The target is a DUF1330 domain-containing protein from Myxococcota: MSRPRRPHSPLHRSDRRHVGRGGARTMTAYCLWNVRAVHDPAAMADYVAKVPPTVAQFGGEYLVVGGPLEPVEGEWRPDYPVLIRFPSMASARAWYDSPEYGALREQRLRATSGDAVFMDSSGVTEHLAPRPDAPSGRAH

The starting design is a 79-residue minibinder: DEWWKEILIATYEFGMTGSDEAYRELMRLIKEYRELYARLAKETTDPEDKRLYKQYAKDLSKMAKIIIEENKKFKAARQ

The two are predicted to dock like this:
Amino acid sequence: MSRPRRPHSPLHRSDRRHVGRGGARTMTAYCLWNVRAVHDPAAMADYVAKVPPTVAQFGGEYLVVGGPLEPVEGEWRPDYPVLIRFPSMASARAWYDSPEYGALREQRLRATSGDAVFMDSSGVTEHLAPRPDAPSGRAH
Amino acid sequence: DEWWKEILIATYEFGMTGSDEAYRELMRLIKEYRELYARLAKETTDPEDKRLYKQYAKDLSKMAKIIIEENKKFKAARQ
């Protein structure tokens, strides 16, 4: 059973604390896969049975595995989506490039066809963040 | 339909939890699909369907072996 609240780093600004100090803030990252086809189901099952501990090792959390899906608008019809949340883009990249994941990544790439994208909120946060060169509290 | 989608959802649950309940459900599904495709391979006369159903049964047998071995690791880690 999940906890009623999760610890958050103070990444989001409902009130603007001193977070304007440098661009070193961590932004939650979301990693989205769409598995379009599985060519080797046994190798994919092997991957799936082994990969979750590697995700957890780097602070990742599975949010969606395979649906169900409800199309709402447009033509995009994912086949089998997987969504993982990491504490930062850096942790997502560290996991993806890690020795712990590397052989499993290659196994998945051989066993499946699909797409993956990693995204975070850094673009939105940079747009909304105070300018770094406004030290005396002046806004632009 | 694509039987691997249902199997993979159950496999994710097993990989994420390592629980006895997830293991039993996954093994039940693998066994049911393996028996289904073994039976369909015997019953079908179309050579392409027969080849495909035999391959599915083989894949499911490989999956079962993999999951049994991985479950031993999860059980060992719970010590």
């Amino acid at each position: 059973m999940s906890r009623p609240r999760r610890p958050h780093s103070p990444l989001h600004r409902s009130d603007r604390r001193h977070v304007g100090r440098g661009g070193a803030r961590t932004m939650t990252a979301y990693c989205l896969w769409n598995v379009r086809a599985v060519h080797d189901p046994a190798a994919m099952a092997d991957y799936v049975a082994k990969v979750p501990p590697t995700v957890a090792q780097f602070g990742g959390e599975y949010l969606v595995v395979g649906g169900p899906l409800e199309p709402v608008e447009g033509e995009w019809r994912p086949d089998y989506p997987v969504l993982i949340r990491f504490p930062s883009m850096a942790s997502a990249r560290a996991w993806y490039d890690s020795p712990e994941y590397g052989a499993l990544r290659e196994q998945r790439l051989r066993a499946t066809s699909g797409d993956a994208v990693f995204m975070d909120s850094s673009g939105v946060t940079e747009h909304l963040a105070p300018r770094p060169d406004a030290p005396s509290g002046r806004a632009h | 339909d694509e039987w691997w989608k249902e199997i993979l959802i159950a496999t994710y649950e097993f990989g994420m939890t390592g629980s006895d309940e997830a293991y039993r459900e996954l093994m039940r599904l693998i066994k049911e699909y393996r028996e289904l495709y073994a039976r369909l391979a015997k019953e079908t006369t179309d050579p392409e369907d027969k080849r495909l159903y035999k391959q599915y049964a083989k894949d499911l047998s490989k999956m079962a072996k993999i999951i049994i071995e991985e479950n031993k690791k999860f059980k060992a880690a719970r010590q």

The site has two parts. A helical stretch of the target, from Pro41 to Pro53, offers mostly nonpolar side chains, along with the charged Asp46 and Lys50. Beside it, the target's strands present Val38, Tyr62, Val65, Tyr80 and Val82. Helix 1 of the binder reaches both parts, while helix 3 lies against the helical stretch.

Each variant is built on, and compared with, the best design so far, called the incumbent. All structures and outcomes here come from computational prediction and assessment of the interface, not from measurement.

## Variant 1: Met63Ile

Met63, in binder helix 3, rests against target Pro41, Ala42 and Ala45. With Met63Ile, predicted binding rises, and this variant becomes the incumbent. Isoleucine meets the same residues, although binder Thr11 loses contact with target Ala45. A compact, less flexible hydrophobic side chain probably suits this patch of small residues.

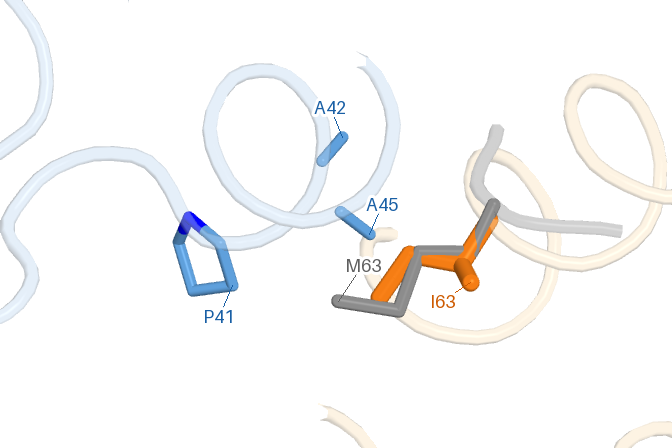
Met63Ile, with the old side chain in gray, the new one in orange, and target Pro41, Ala42 and Ala45 in blue. Each close-up shows one of several predicted models, with close polar atoms joined by dashes; a bond that most other predictions lack is treated as absent in the text.

## Variant 2: Glu70Asp

Binder Glu70, in helix 3, forms a salt bridge with target Lys50 but lies near the like-charged Asp46. The prediction flags Glu70Asp as a possible loss of affinity, and the incumbent stays. The shorter aspartate keeps both charge interactions while its packing shifts from target Lys50 to Ala49. These contacts do not clearly explain the loss.

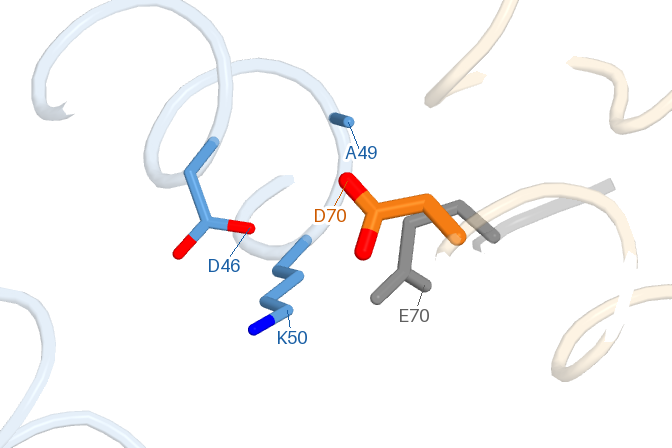
Glu70Asp beside target Asp46, Ala49 and Lys50.

## Variant 3: Tyr12Trp + Asp59Met

Tyr12, in binder helix 1, nestles among target Val48, Tyr62, Val65, Tyr80 and Val82; Asp59, in helix 3, touches target Pro41. If tested, this pair should come out behind the incumbent, so it is set aside. Trp12 loses target Val82, while Met59 adds Ala42. Neighboring contacts shift too, with binder Trp4 leaving target Tyr80 and binder Ile63 leaving target Pro41. The extra bulk may unsettle the fit of both helices.

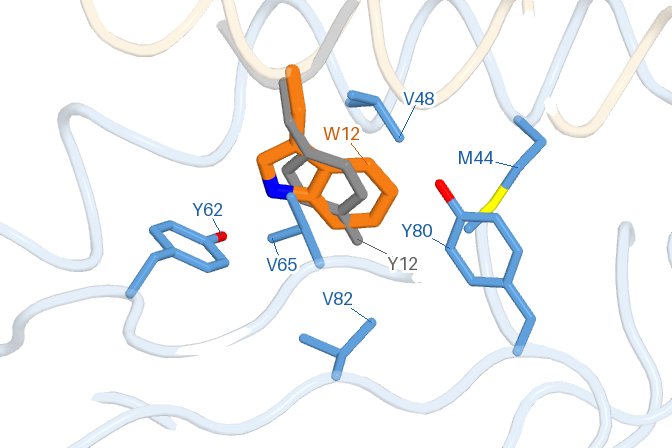
Tyr12Trp among target Val48, Tyr62, Val65, Tyr80 and Val82.

## Variant 4: Glu70Arg

This change reverses the charge of binder Glu70, the partner of target Lys50. When it is introduced, predicted binding is essentially unchanged, and glutamate is retained. Arginine lies against Lys50 and hydrogen-bonds to the backbone of target Ala49. That bond, with less repulsion near target Asp46 and between binder Lys73 and target Lys50, may offset the missing salt bridge.

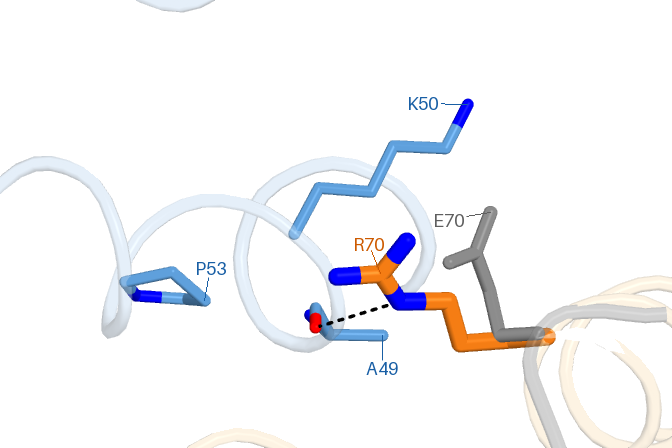
Glu70Arg near target Ala49, Lys50 and Pro53.

## Variant 5: Met16Pro + Glu70Ile

Met16, in binder helix 1, contacts target Pro52 and Tyr62, while binder Glu70 pairs with target Lys50. Given both changes, modelled binding drops sharply, and neither is kept. Pro16 reaches only Pro52, and Ile70 touches Lys50 without a salt bridge. Binder Ile9 also loses its backbone hydrogen bond to target Tyr80, and binder Phe14 leaves target Ala49. Proline, lacking an amide hydrogen, may distort helix 1, though its effect is not isolated.

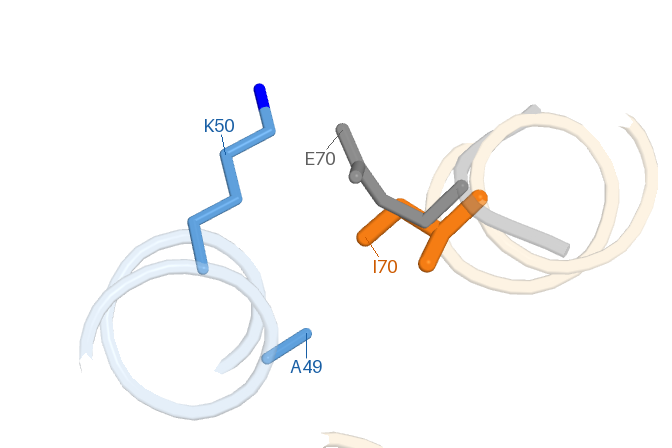
Glu70Ile beside target Ala49 and Lys50.

## Variant 6: Asp59Val + Glu70Trp

Two acidic residues of binder helix 3 are replaced: Asp59, against target Pro41, and Glu70, against target Lys50. The calculation points to a possible loss of affinity, so the incumbent stands. Val59 still meets Pro41, while Trp70 lies on target Ala49 and Lys50 and hydrogen-bonds to the Ala49 backbone. The added nonpolar surface may not repay the lost charges, but the contacts leave the cause uncertain.

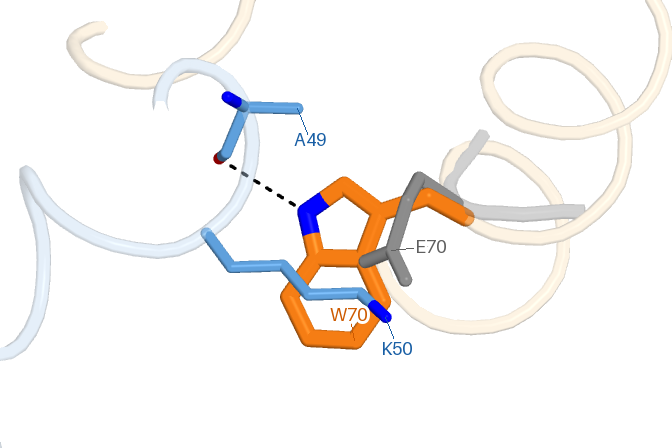
Glu70Trp beside target Ala49 and Lys50.

## Variant 7: Glu13Asp

Glu13, in binder helix 1, has no lasting contact with the target. In a test, Glu13Asp should finish level with the incumbent, and it is not adopted. Aspartate likewise finds no partner and carries the same charge, which probably explains the lack of effect.

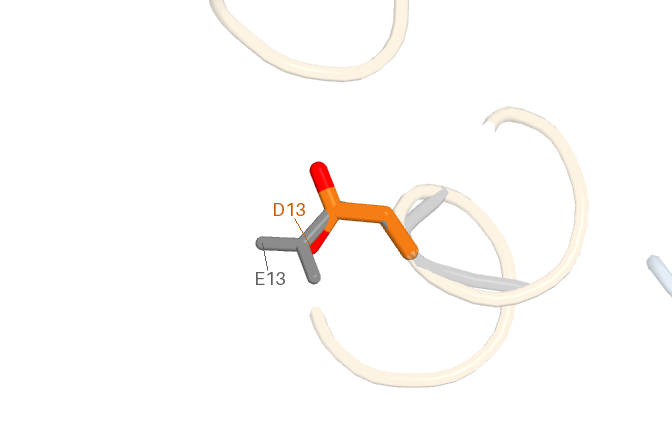
Glu13Asp, with no target residue near enough to be drawn.

## Variant 8: Lys5Gln

Lys5, in binder helix 1, leans on target Tyr80 and hydrogen-bonds to the backbone of target Asp79. Introducing Lys5Gln leaves computed binding about the same, and lysine stays. Glutamine keeps the Tyr80 contact without the hydrogen bond, suggesting that this bond contributes little.

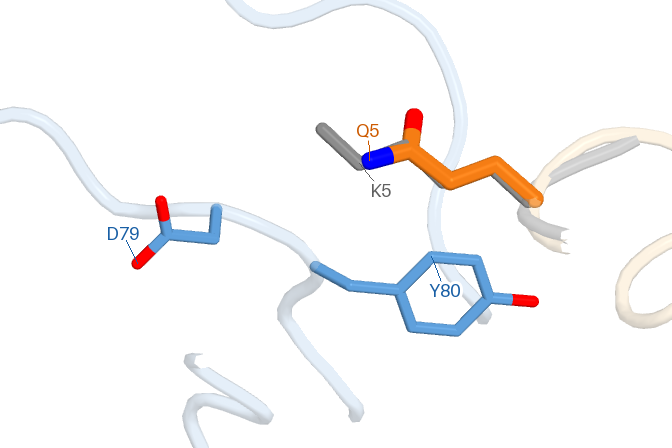
Lys5Gln next to target Asp79 and Tyr80.

## Variant 9: Gly15Met + Met16Gly

In binder helix 1, Gly15 only grazes target Val48, Ala49, Pro52 and Pro53, whereas Met16 sits against Pro52 and Tyr62. With the two exchanged, predicted binding falls steeply, and the swap is discarded. Met15 reaches target Ala49, but Gly16 makes no stable contact. Binder Thr11 and Phe14 both lose Ala49, and the backbone bond from binder Ile9 to target Tyr80 disappears. The relocated methionine may crowd its neighbors while leaving its former patch uncovered.

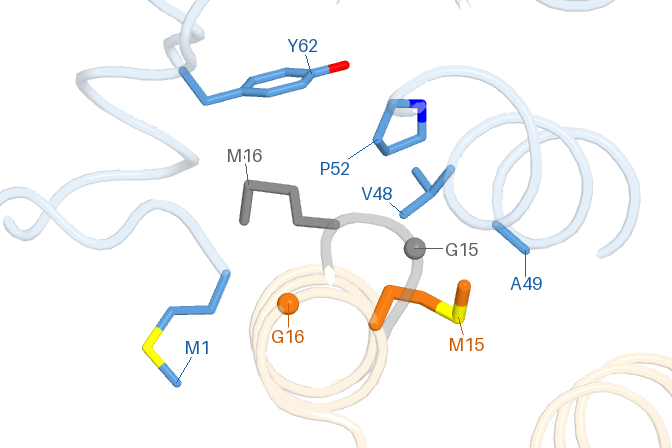
Gly15Met + Met16Gly with target Val48, Ala49, Pro52 and Tyr62.

## Variant 10: Thr11Ile + Tyr12Trp

Binder Thr11 touches target Val48 and Ala49, and binder Tyr12 occupies the cluster of target valines and tyrosines. This pair is flagged for a possible decline in predicted affinity and is not kept. Ile11 adds target Ala45. Trp12 gains target Val51 and Pro52 and a hydrogen bond to Tyr80, but no longer packs against Tyr80 or Val82. Both Trp12 variants lose Val82, hinting that tyrosine fits better, although neither tests the change alone.

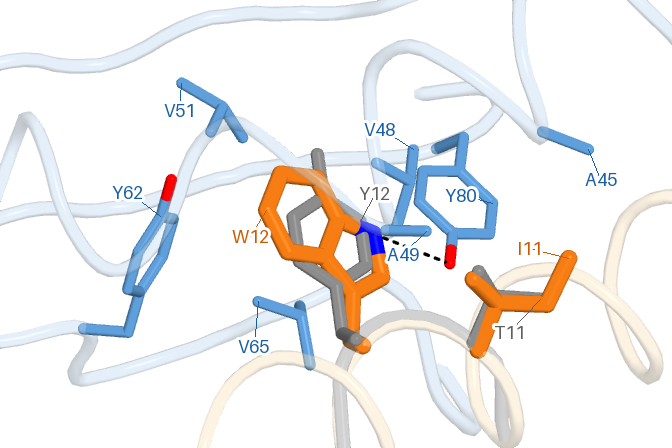
Thr11Ile + Tyr12Trp among target Ala45, Val48, Ala49, Val51, Tyr62, Val65 and Tyr80.

## Variant 11: Thr11Ser + Ile63Asp

Binder Thr11 meets target Val48 and Ala49, while binder Ile63 covers target Pro41, Ala42 and Ala45. If tested, this variant should fall far behind the incumbent, which is retained. The binder cannot be placed reliably on the target, so no new contacts can be described. One plausible cause is the cost of burying aspartate's charge against a nonpolar patch, though Thr11Ser may contribute.

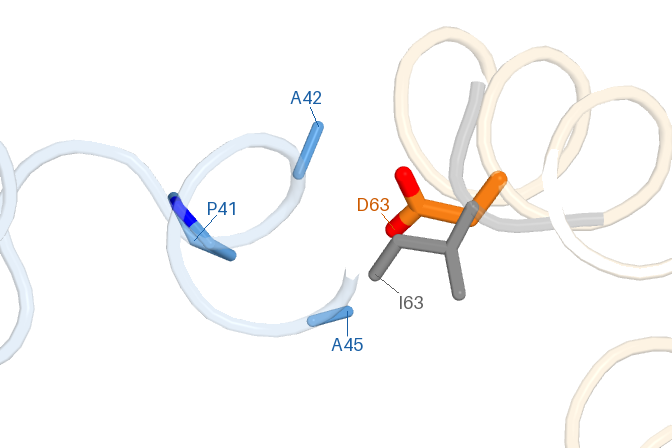
Ile63Asp, with the variant superimposed on the incumbent's pose, near target Pro41, Ala42 and Ala45.

## Variant 12: Tyr12Gly + Glu70Tyr

Binder Tyr12 bridges target Val48 and the strands, and binder Glu70 pairs with target Lys50. When both are changed, predicted binding weakens, and the incumbent holds. Gly12 merely brushes target Val48 and Val65, while Tyr70 rests on Ala49 and Lys50. The backbone hydrogen bond to target Tyr80 passes from binder Ile9 to Leu8. Removing the ring at position 12 probably leaves a gap that a ring elsewhere cannot make up for.

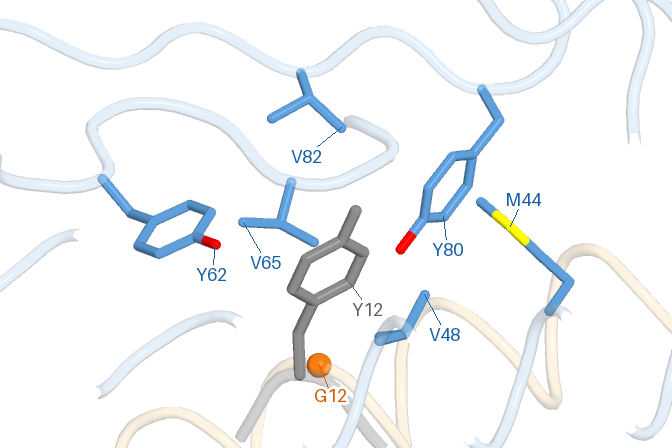
Tyr12Gly among target Val48, Tyr62, Val65, Tyr80 and Val82.

## Variant 13: Lys5Gln + Ile63Trp

Binder Lys5 contacts target Asp79 and Tyr80; binder Ile63 sits on target Pro41, Ala42 and Ala45. Given these changes, computed binding drops greatly, and both are discarded. Gln5 again loses the Asp79 hydrogen bond, and Trp63 loses Ala42. Because Lys5Gln alone has little effect, tryptophan is the likely cause, probably being too bulky for this patch.

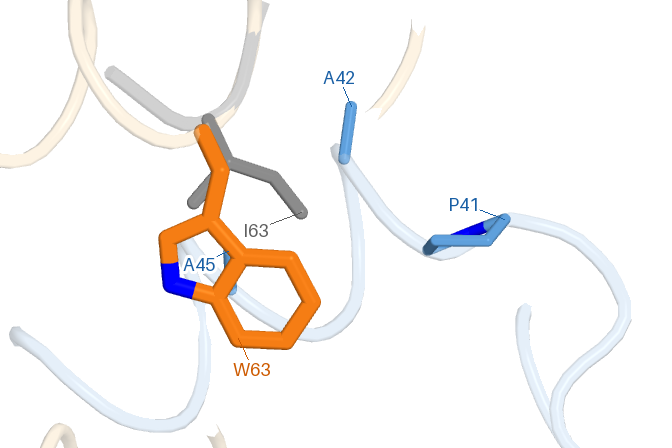
Ile63Trp against target Pro41, Ala42 and Ala45.

## Variant 14: Leu8Phe + Ile9Thr

In binder helix 1, Leu8 touches target Met44, Ala45 and Tyr80, while Ile9 lies against Tyr80 and bonds to it through the binder backbone. The prediction flags a possible gain in affinity, and this variant becomes the incumbent. Phe8 extends the packing to target Val38 and Pro41. Thr9 keeps the backbone bond and adds side-chain hydrogen bonds to target Tyr80 and the Val65 backbone. Binder Trp4 also gains target Val35. Broader packing, the new hydroxyl or both could account for the gain.

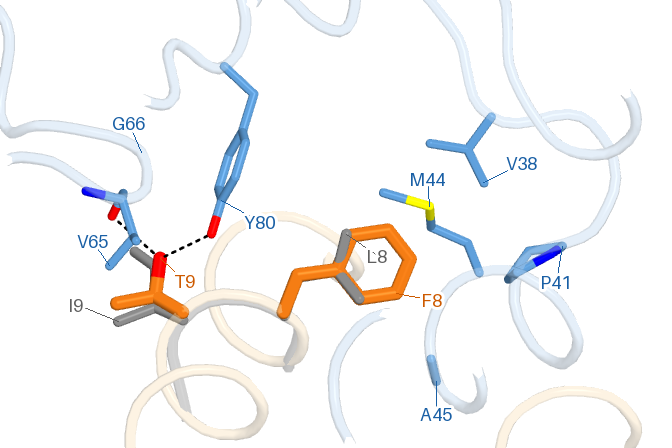
Leu8Phe + Ile9Thr with target Val38, Pro41, Met44, Ala45, Val65 and Tyr80.

## Variant 15: Ile66Phe + Glu70Ser

In binder helix 3, Ile66 touches target Ala42 and Asp46, and Glu70 pairs with target Lys50. This variant is expected to test level with the new incumbent and is not adopted. Phe66 keeps the same partners, whereas Ser70 scarcely reaches the target. Helix 1 contacts also shift, with binder Thr9 losing its bond to target Val65. The salt bridge again appears dispensable, unless phenylalanine compensates.

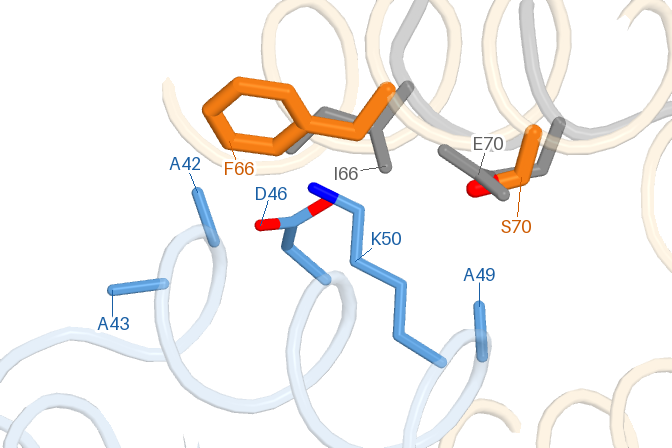
Ile66Phe + Glu70Ser near target Ala42, Asp46, Ala49 and Lys50.

## Variant 16: Lys62Arg + Ile63Glu

Binder Lys62 touches target Ala42, within the nonpolar patch covered by binder Ile63. Introducing both changes greatly weakens modelled binding, so neither is kept. Arg62 only skims Ala42, Glu63 retains just target Ala45, and binder Phe8 loses target Pro41. A new salt bridge between binder Lys5 and target Asp79 does not rescue the design. As with aspartate, a charge at position 63 is a likely cause, though again not isolated.

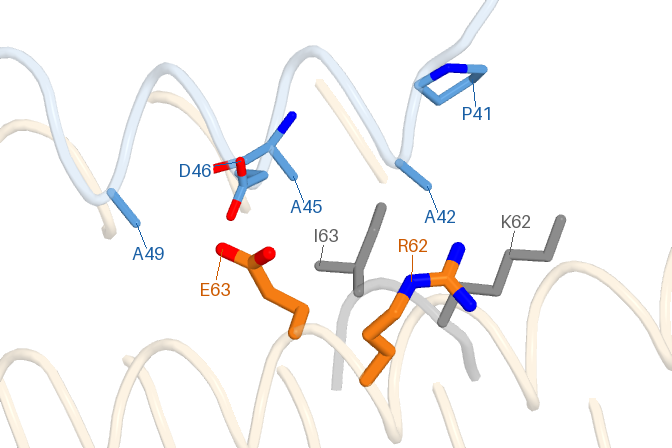
Lys62Arg + Ile63Glu beside target Pro41, Ala42, Ala45 and Asp46.

## Variant 17: Phe8Ser + Ile66Val

Binder Phe8 spans target Val38, Pro41, Met44, Ala45 and Tyr80; binder Ile66 meets target Ala42 and Asp46. With both made smaller, predicted binding stays level, and the incumbent remains. Ser8 keeps only Tyr80, and Val66 only Asp46. The contacts do not explain this tolerance, which cautions against crediting phenylalanine alone for the gain in variant 14.

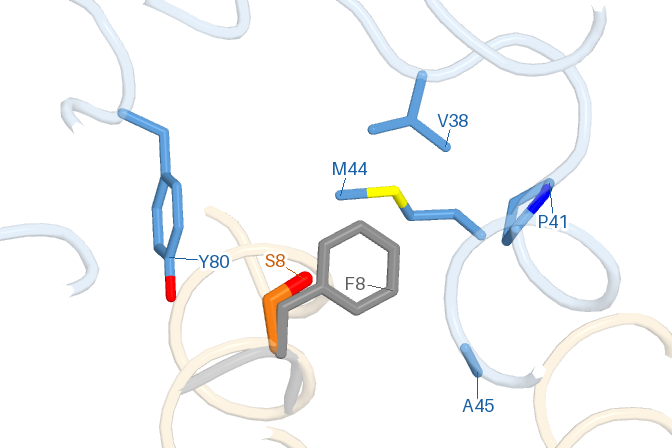
Phe8Ser among target Val38, Pro41, Met44, Ala45 and Tyr80.

## Variant 18: Ile67Leu

Ile67, in binder helix 3, makes only glancing contact with target Ala49. The calculation suggests that Ile67Leu may leave affinity unchanged, and it is not carried forward. Leucine is just as peripheral, so exchanging these similar side chains probably matters little.

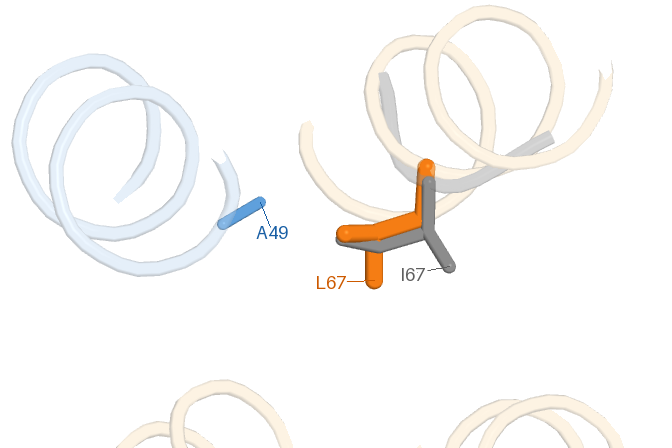
Ile67Leu near target Ala49.

## What the target wants

The best design combines Met63Ile + Leu8Phe + Ile9Thr. Its interface is modelled with confidence, and it is predicted to bind far better than the starting design.

Its sequence is: DEWWKEIFTATYEFGMTGSDEAYRELMRLIKEYRELYARLAKETTDPEDKRLYKQYAKDLSKIAKIIIEENKKFKAARQ

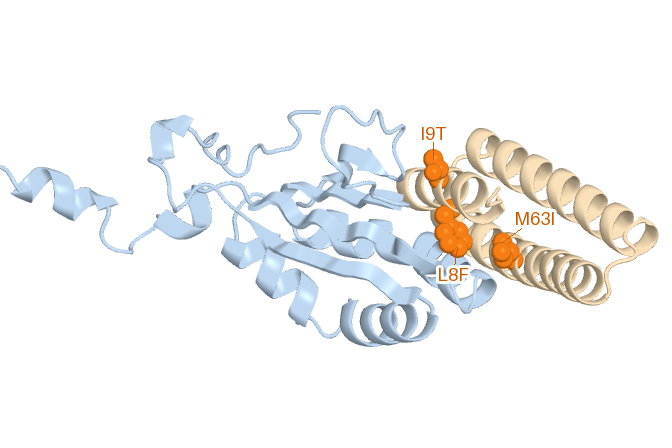
The final complex, with the target in pale blue, the binder in pale orange, and the changed binder side chains Phe8, Thr9 and Ile63 as orange spheres.

In binder helix 1, the predictions favor Tyr12 among target Val48, Tyr62, Val65, Tyr80 and Val82, and the long nonpolar Met16 against target Pro52 and Tyr62. They also favor Phe8 with Thr9, whose hydroxyl bonds to target Tyr80 and the Val65 backbone, although the ring at position 8 may be dispensable. Binder Trp3, Trp4 and Phe14 add packing but remain untested.

In helix 3, the clearest predicted preference is for a compact hydrophobic side chain, isoleucine, at position 63, facing target Pro41, Ala42 and Ala45. Binder position 70 accepts glutamate or arginine about equally, so its salt bridge seems optional. Positions 5, 13, 66 and 67 appear to tolerate the changes tried.

The predictions disfavor aspartate at binder position 70. On the less direct evidence of paired changes, they also disfavor acidic or very bulky residues at 63, tryptophan or glycine at 12, and proline or glycine at 16.